# Nanobody replacements at a sigma-70 region 2 interface

The target was an RNA polymerase sigma-70 region 2 domain-containing protein from Bacillaceae.

Target sequence: MQFEQLATQYTPMIHRIMNKLHIYKNKEDYHQIGLIALWEAHTKFDSAKGAFPPYAYSYIQGRILNALTKDAAFSDKPS

Starting nanobody, numbered sequentially rather than by an antibody scheme: EVQLVESGGGVVQPGGSLRLSCVASRITVEKRFMAWYRQTPGNQRDWLATIFIGGPILYADSVKGRFTVSRDNAKNTVYLQMNSLRPEDTALYYCRDLTDGYWGQGTLVTVSS

Backbone model:
Amino acid sequence: MQFEQLATQYTPMIHRIMNKLHIYKNKEDYHQIGLIALWEAHTKFDSAKGAFPPYAYSYIQGRILNALTKDAAFSDKPS
Amino acid sequence: EVQLVESGGGVVQPGGSLRLSCVASRITVEKRFMAWYRQTPGNQRDWLATIFIGGPILYADSVKGRFTVSRDNAKNTVYLQMNSLRPEDTALYYCRDLTDGYWGQGTLVTVSS
Repeated sequence: MQFEQLATQYTPMIHRIMNKLHIYKNKEDYHQIGLIALWEAHTKFDSAKGAFPPYAYSYIQGRILNALTKDAAFSDKPS
Repeated sequence: EVQLVESGGGVVQPGGSLRLSCVASRITVEKRFMAWYRQTPGNQRDWLATIFIGGPILYADSVKGRFTVSRDNAKNTVYLQMNSLRPEDTALYYCRDLTDGYWGQGTLVTVSS
């Protein structure tokens, strides 16, 4: 339940990143990639080194960007 | 090549239960972010649940409390236990490897009296 609450809390951030990157097709896929990134950020975060929200933002954006690059190389593009 | 093969779909009465299986080849389900989706005709695929590596299982609100995901690592299989089924659960159900984006072929579930 703890991560489920975190996922709900960070869904707006994930959607903001998706909008910034112009992701309008396959949105559920990229939302799930964003949640995977949030989970990974949550497990790796070291509170001694800063605040979680900006760490999570960078981690989520990087993972979604990598997924976009992978799609552009081999498969469907947003339409 | 990676294959995900769903099975266990069928016709069931409202209130009934089904267990779907997703057998994977060429990947190890324990090391993947695995998910279940469903699709009704004319609509996009709807996300149902995701198993996080070393982490929790998240469920869509529409199925929370009725559906349970599990896995059997020895059989390289992910399961979807569906209870208290309703006509609106009628759909083609898909297993997906979210790590690399692979889809199964789907298994049909029909909930009808």

All the structures and binding effects described here were predicted by computation, and none was measured.

## CDR1 position 33 and the neighboring loops

The first mutant, F33L, sent predicted binding sharply downward from the starting design. The binder's Phe33, in CDR1, had rested against target Ile36 and Trp39, and with leucine there the complex could not be modelled reliably. Leucine is hydrophobic but has no flat ring, so this patch probably needed a particular shape as well as a greasy surface. The starting design remained the current lead.

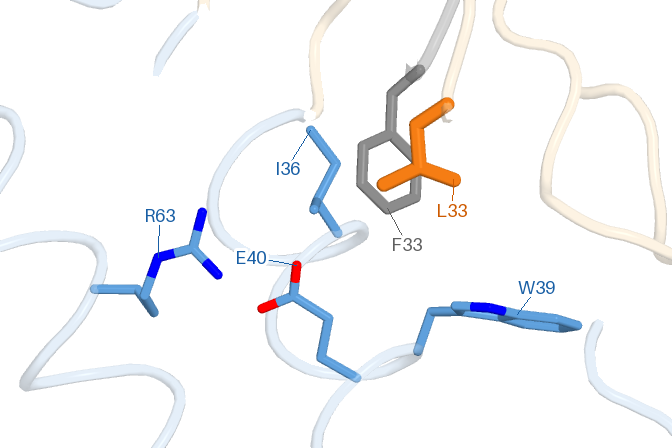
F33L beside target Ile36, Trp39 and Glu40, with the old side chain in gray, the new one in orange and target residues in blue. Dashes in these pictures mark polar contacts in a single prediction; the description keeps to bonds found in a majority of the models.

Following R96F and L98I in CDR3, the binder was expected to hold the target far less tightly. Its Arg96 had formed a salt bridge with target Asp29, while Leu98 lay against target Gln32 and Ile36. The mutant had no dependable placement. Losing the positive charge or moving the side-chain branch closer to the backbone could each have hurt.

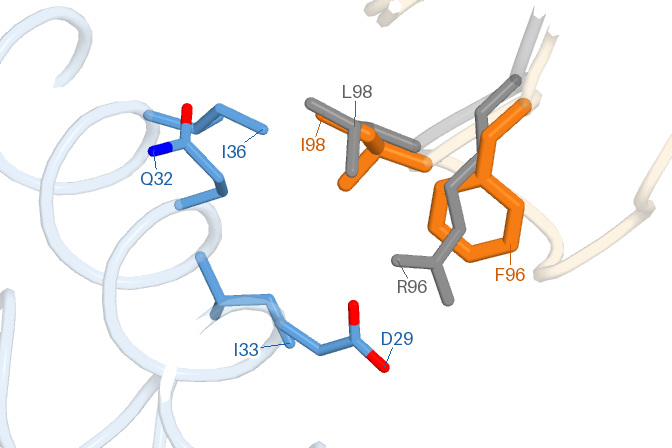
R96F and L98I with target Asp29, Gln32, Ile33 and Ile36.

F33I, L58S and T99G together were strongly unfavorable for predicted binding. They removed the ring facing target Ile36 and Trp39, shortened the CDR2 leucine that covered target Phe3 and Glu4, and replaced a threonine that only grazed target Lys70. No convincing complex emerged, so lost hydrophobic contact was only a plausible explanation.

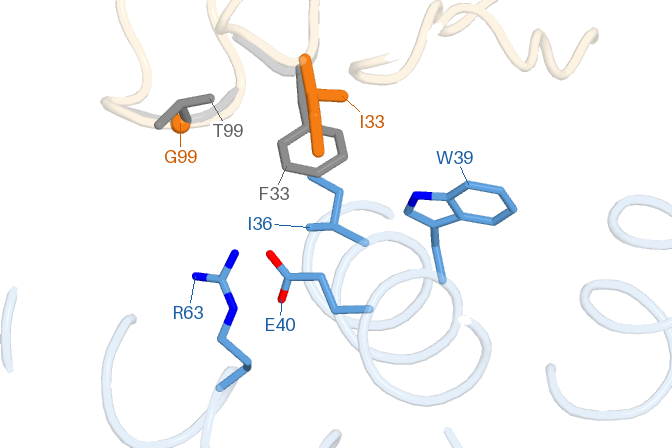
F33I and T99G, laid onto the earlier design's pose, near target Ile36, Trp39 and Glu40.

With F33Y alone, predicted binding went sharply upward. The binder's Tyr33 kept the ring contacts with target Ile36 and Trp39, and also reached target Glu40 and hydrogen-bonded to it. Tyrosine is phenylalanine plus a hydroxyl, so the likely benefit was a donor for the carboxylate at the edge of the hydrophobic patch, with no sacrifice of aromatic surface. This mutant became the current lead.

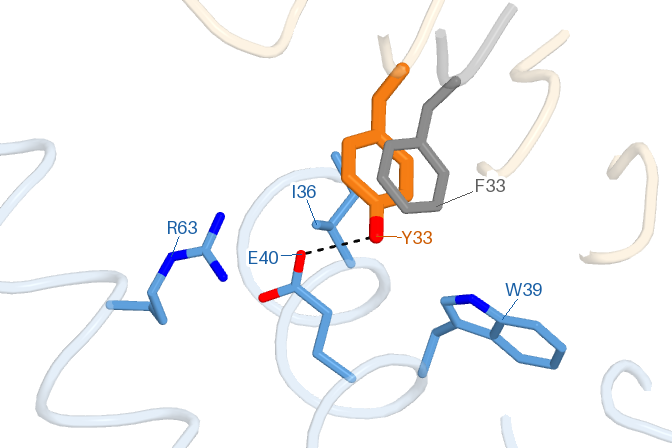
F33Y with target Ile36, Trp39, Glu40 and Arg63.

After Y33R, T99I and G101S, the binder was predicted to bind much more weakly. In CDR3, Thr99 had made no lasting contact in the current lead, and Gly101 only brushed target Ala73 and Phe74, which made the loss of binder Tyr33 the main suspect. Arginine could in principle pair with target Glu40, but there was no trustworthy structure to show such a pairing.

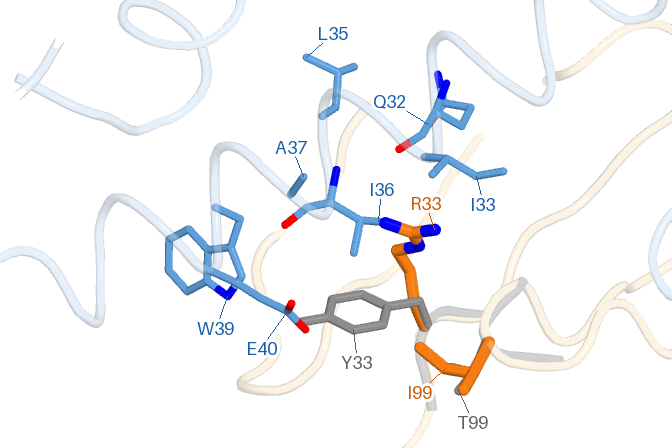
Y33R and T99I, superimposed on the earlier design's pose, with target Gln32, Ile36, Trp39 and Glu40.

## CDR2 and the surface around target Trp39

Y33A, G55W and D100I were very unfavorable for modelled binding. Alanine removed the ring and hydroxyl that had engaged target Ile36, Trp39 and Glu40. The binder's Gly55 had only skimmed target Trp39, and its Asp100 had skimmed target Ala73. The binding geometry became uncertain, and either a gap at position 33 or crowding at position 55 could have been responsible.

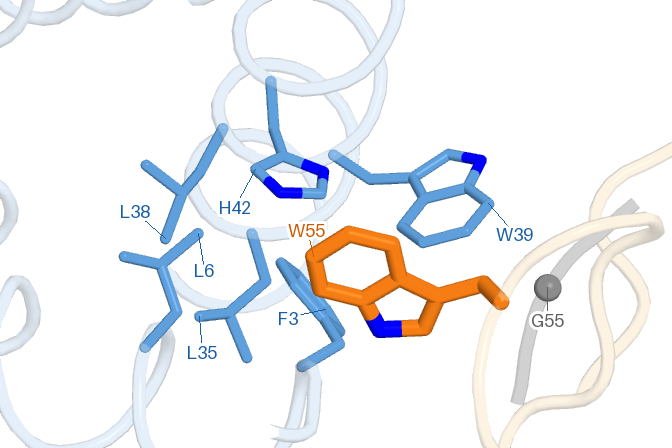
G55W, laid onto the earlier design's pose, near target Phe3, Leu35, Leu38 and Trp39.

For F52W, the computed direction was steeply downward. The binder's Phe52, in CDR2, had nestled among target Phe3, Leu35, Ile36 and Trp39, whereas the tryptophan mutant could not be placed with confidence. This single replacement showed that being aromatic was not enough here. The larger indole probably did not fit a site that a phenyl ring already filled.

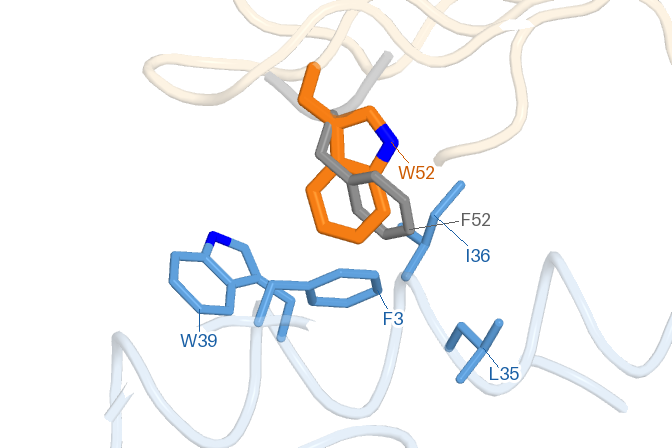
F52W among target Phe3, Leu35, Ile36 and Trp39.

Following Y33F, L58I and G101N, the nanobody was expected to bind far less tightly. Its Ile58 still met target Phe3 and Glu4, and its Asn101 made glancing contact with target Phe74, much as glycine had. Binder Phe33 kept target Ile36 and Trp39 but lost Glu40 and the hydrogen bond. Because this undid the earlier single replacement, the missing hydroxyl was the likeliest cause.

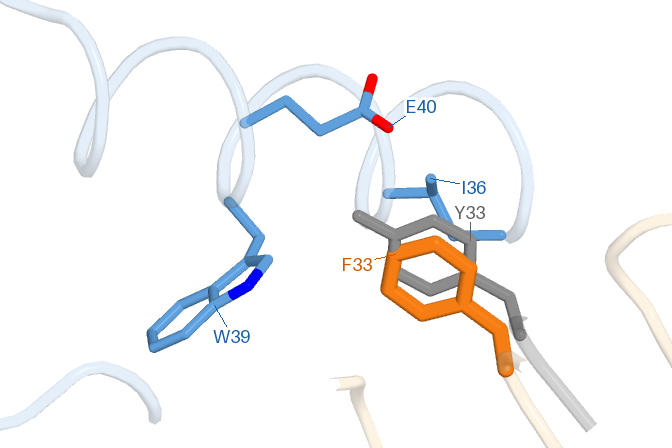
Y33F beside target Ile36, Trp39 and Glu40.

G54Y, L58I and R96N were also strongly unfavorable in the prediction. The binder's Gly54 had lightly touched target Trp39, Leu58 had covered target Phe3 and Glu4, and Arg96 had paired with target Asp29 while leaning on Phe74. With no reliable model of the mutant, added bulk in CDR2 could not be separated from lost charge in CDR3.

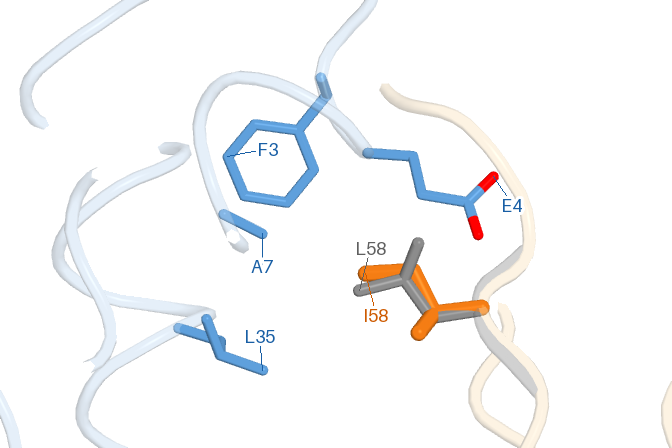
L58I, overlaid on the earlier design's pose, with target Phe3, Glu4, Ala7 and Leu35.

## CDR3 and the edges of the interface

G101N with Y102V moved predicted binding upward. Where binder Gly101 had only brushed target Ala73 and Phe74, Asn101 settled against both and hydrogen-bonded to the Ala73 backbone. Binder position 102 had no persistent contact before or after, and framework Tyr37 lost a hydrogen bond to target Asp29. The asparagine amide offered a reasonable explanation, although it was never tested alone and had not made this bond in the earlier triple mutant. Both replacements joined Tyr33 in the current lead.

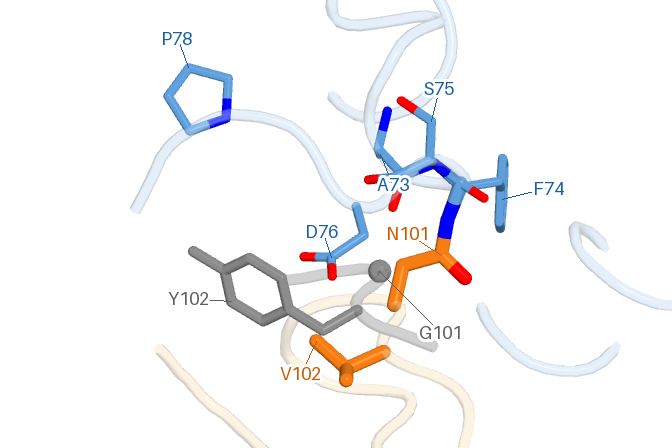
G101N and Y102V near target Ala73, Phe74 and Ser75.

With Y33D, G54I and L98F, the binder was predicted to grip far less tightly. Aspartate replaced the ring on target Ile36 and Trp39 and would have brought a negative charge toward Glu40. The other replacements added bulk where binder Gly54 had grazed target Trp39 and binder Leu98 had met target Ile36. No clear binding mode remained to distinguish these effects.

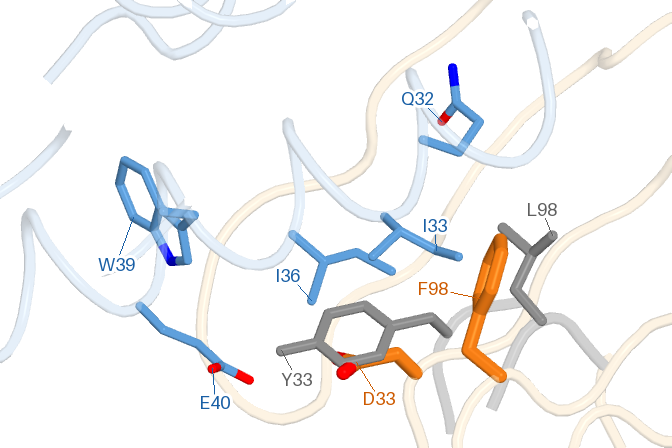
Y33D and L98F with target Gln32, Ile36, Trp39 and Glu40.

L58Y was unfavorable for computed binding. The binder's Tyr58 retained leucine's contacts with target Phe3 and Glu4 and added Ala7 and Leu35, so the contacts did not explain the decline. Touching more of the target was no guarantee of a better fit, and leucine stayed.

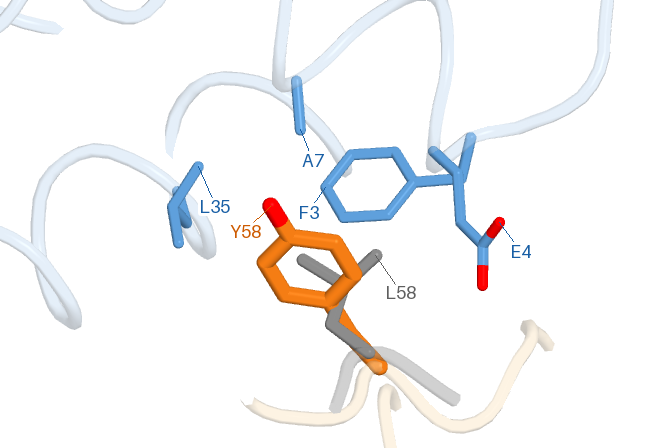
L58Y beside target Phe3, Glu4, Ala7 and Leu35.

D100E left predicted binding essentially where it was. Neither aspartate nor glutamate at this CDR3 position held a steady contact with the target, so the extra methylene apparently changed little. The current lead kept Asp100.

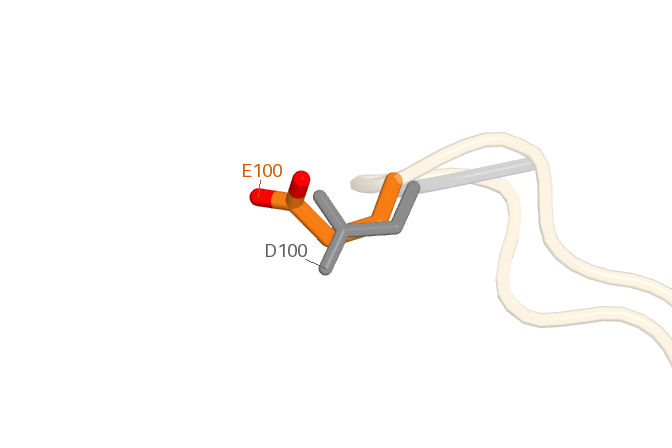
D100E, with no target residue close enough to be drawn.

## The loops and framework facing target Glu28 to Glu40

Following Y33D, P56G and R96Y, much weaker binding was predicted. These replacements removed the binder tyrosine bonded to target Glu40, the CDR2 proline lying against target Phe3 and Trp39, and the arginine paired with target Asp29. Glycine may also have loosened CDR2. The mutant lacked a credible bound arrangement, and no one replacement could be blamed.

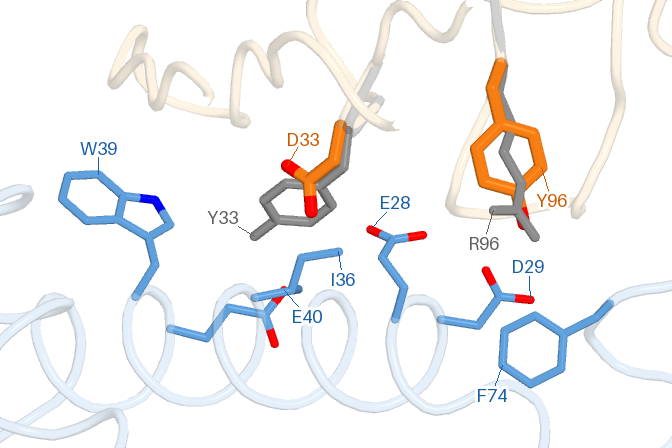
Y33D and R96Y, laid onto the earlier design's pose, with target Asp29, Ile36, Trp39 and Glu40.

E30D, L98V and D100E together were favorable for predicted binding. In the current lead, binder Leu98 had contacted only target Ile36, whereas Val98 met Gln32, Ile33 and Ile36. Binder Glu100 just reached target Lys70, and CDR1 position 30 still had no stable contact.

The nanobody also shifted on the target. Its framework Arg45 gained a salt bridge to target Asp29 as Arg96 lost its own, and its Trp47 gained a backbone hydrogen bond with target Glu28. On the other hand, binder Asp46 came close to the like-charged Glu28, and binder Asn101 no longer rested on target Phe74. The shorter valine may have let the target helix sit differently, but only D100E had been tried alone, with no clear effect. All three replacements were carried into the current lead.

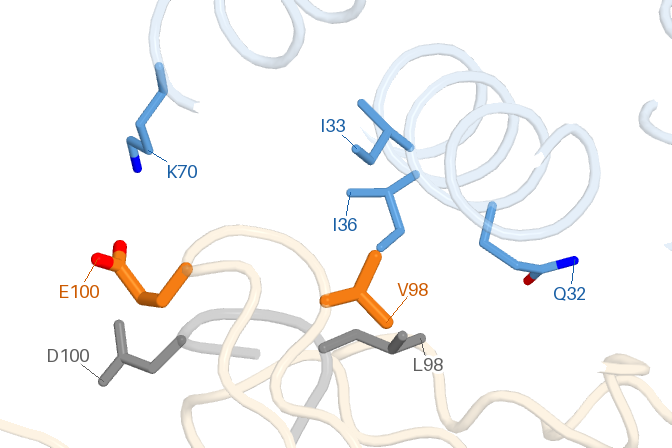
L98V and D100E with target Gln32, Ile33, Ile36 and Lys70.

G55L with V98F drove modelled binding sharply downward. The binder's Gly55 had been at the fringe of target Trp39, and its Val98 had fitted against target Gln32, Ile33 and Ile36. Both replacements added bulk, so crowding was plausible at either site, though the mutant's structure was too uncertain to locate it.

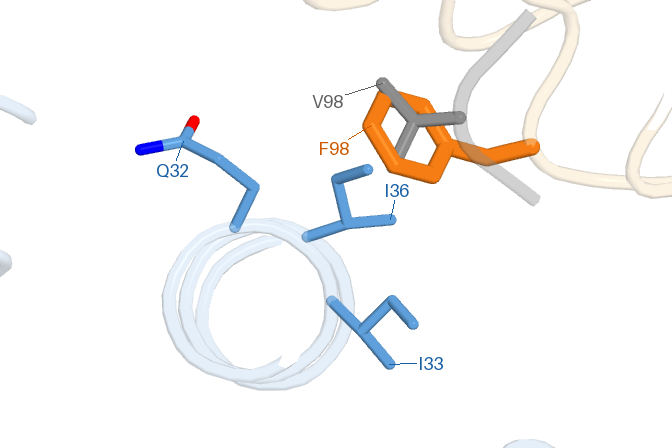
V98F beside target Gln32, Ile33 and Ile36.

After Y33R, G54K and R96W, the binder was expected to bind far more loosely. It gave up the tyrosine facing target Ile36, Trp39 and Glu40, along with the glycine near Trp39. It also lost Arg96, which had still lain against target Asp29 and hydrogen-bonded to its backbone. No well-defined complex was obtained, and once again a mutant offering charge in place of the ring at position 33 fell short.

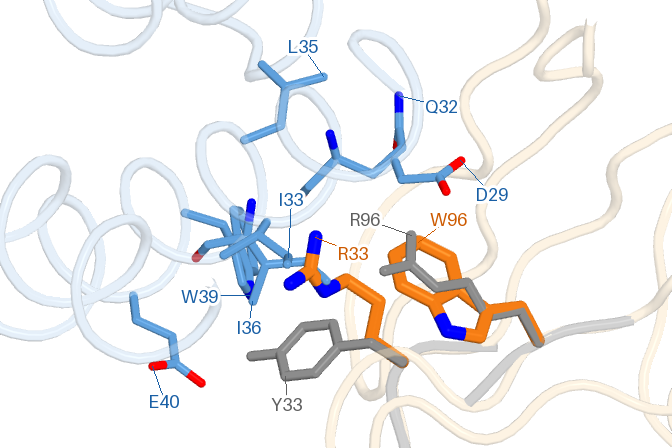
Y33R and R96W, superimposed on the earlier design's pose, with target Asp29, Ile36, Trp39 and Glu40.

## The whole interface

The best design overall carried E30D, F33Y, L98V, D100E, G101N and Y102V. It was predicted to bind far better than the starting nanobody, and its interface was modelled with confidence.

Final sequence: EVQLVESGGGVVQPGGSLRLSCVASRITVDKRYMAWYRQTPGNQRDWLATIFIGGPILYADSVKGRFTVSRDNAKNTVYLQMNSLRPEDTALYYCRDVTENVWGQGTLVTVSS

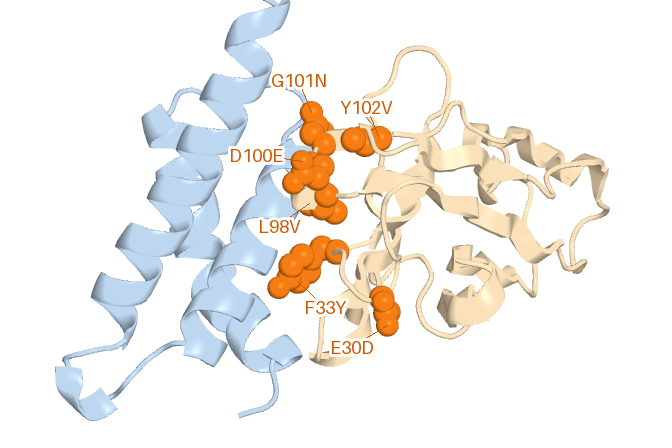
The whole final complex, with the target in pale blue, the binder in pale orange and the side chains that differ from the start as orange spheres.

The predictions favored a binder that closely covered the hydrophobic surface of target Phe3, Leu35, Ile36 and Trp39. The clearest preferences came from single replacements in the binder: tyrosine at 33, supplying both a ring and a hydrogen bond to target Glu40; phenylalanine over tryptophan at 52; and leucine over tyrosine at 58. Binder Pro56 and the backbone of Ile53 also engaged target Trp39.

Around that patch, the favored design met the target with polar partners. Binder Arg45 and Arg96 engaged target Asp29, binder Lys64 paired with target Glu4, and binder Trp47 and Thr50 hydrogen-bonded to target Gln32. A compact valine at 98 and an asparagine at 101, which ended up bonded to target Asp71, were favored only as parts of combinations.

The predictions argued against losing the ring at binder position 33 or enlarging Phe52 or Leu58. With less certainty, because those replacements came in groups, they also argued against removing Arg96, putting phenylalanine at 98, or giving Gly54 and Gly55 large side chains.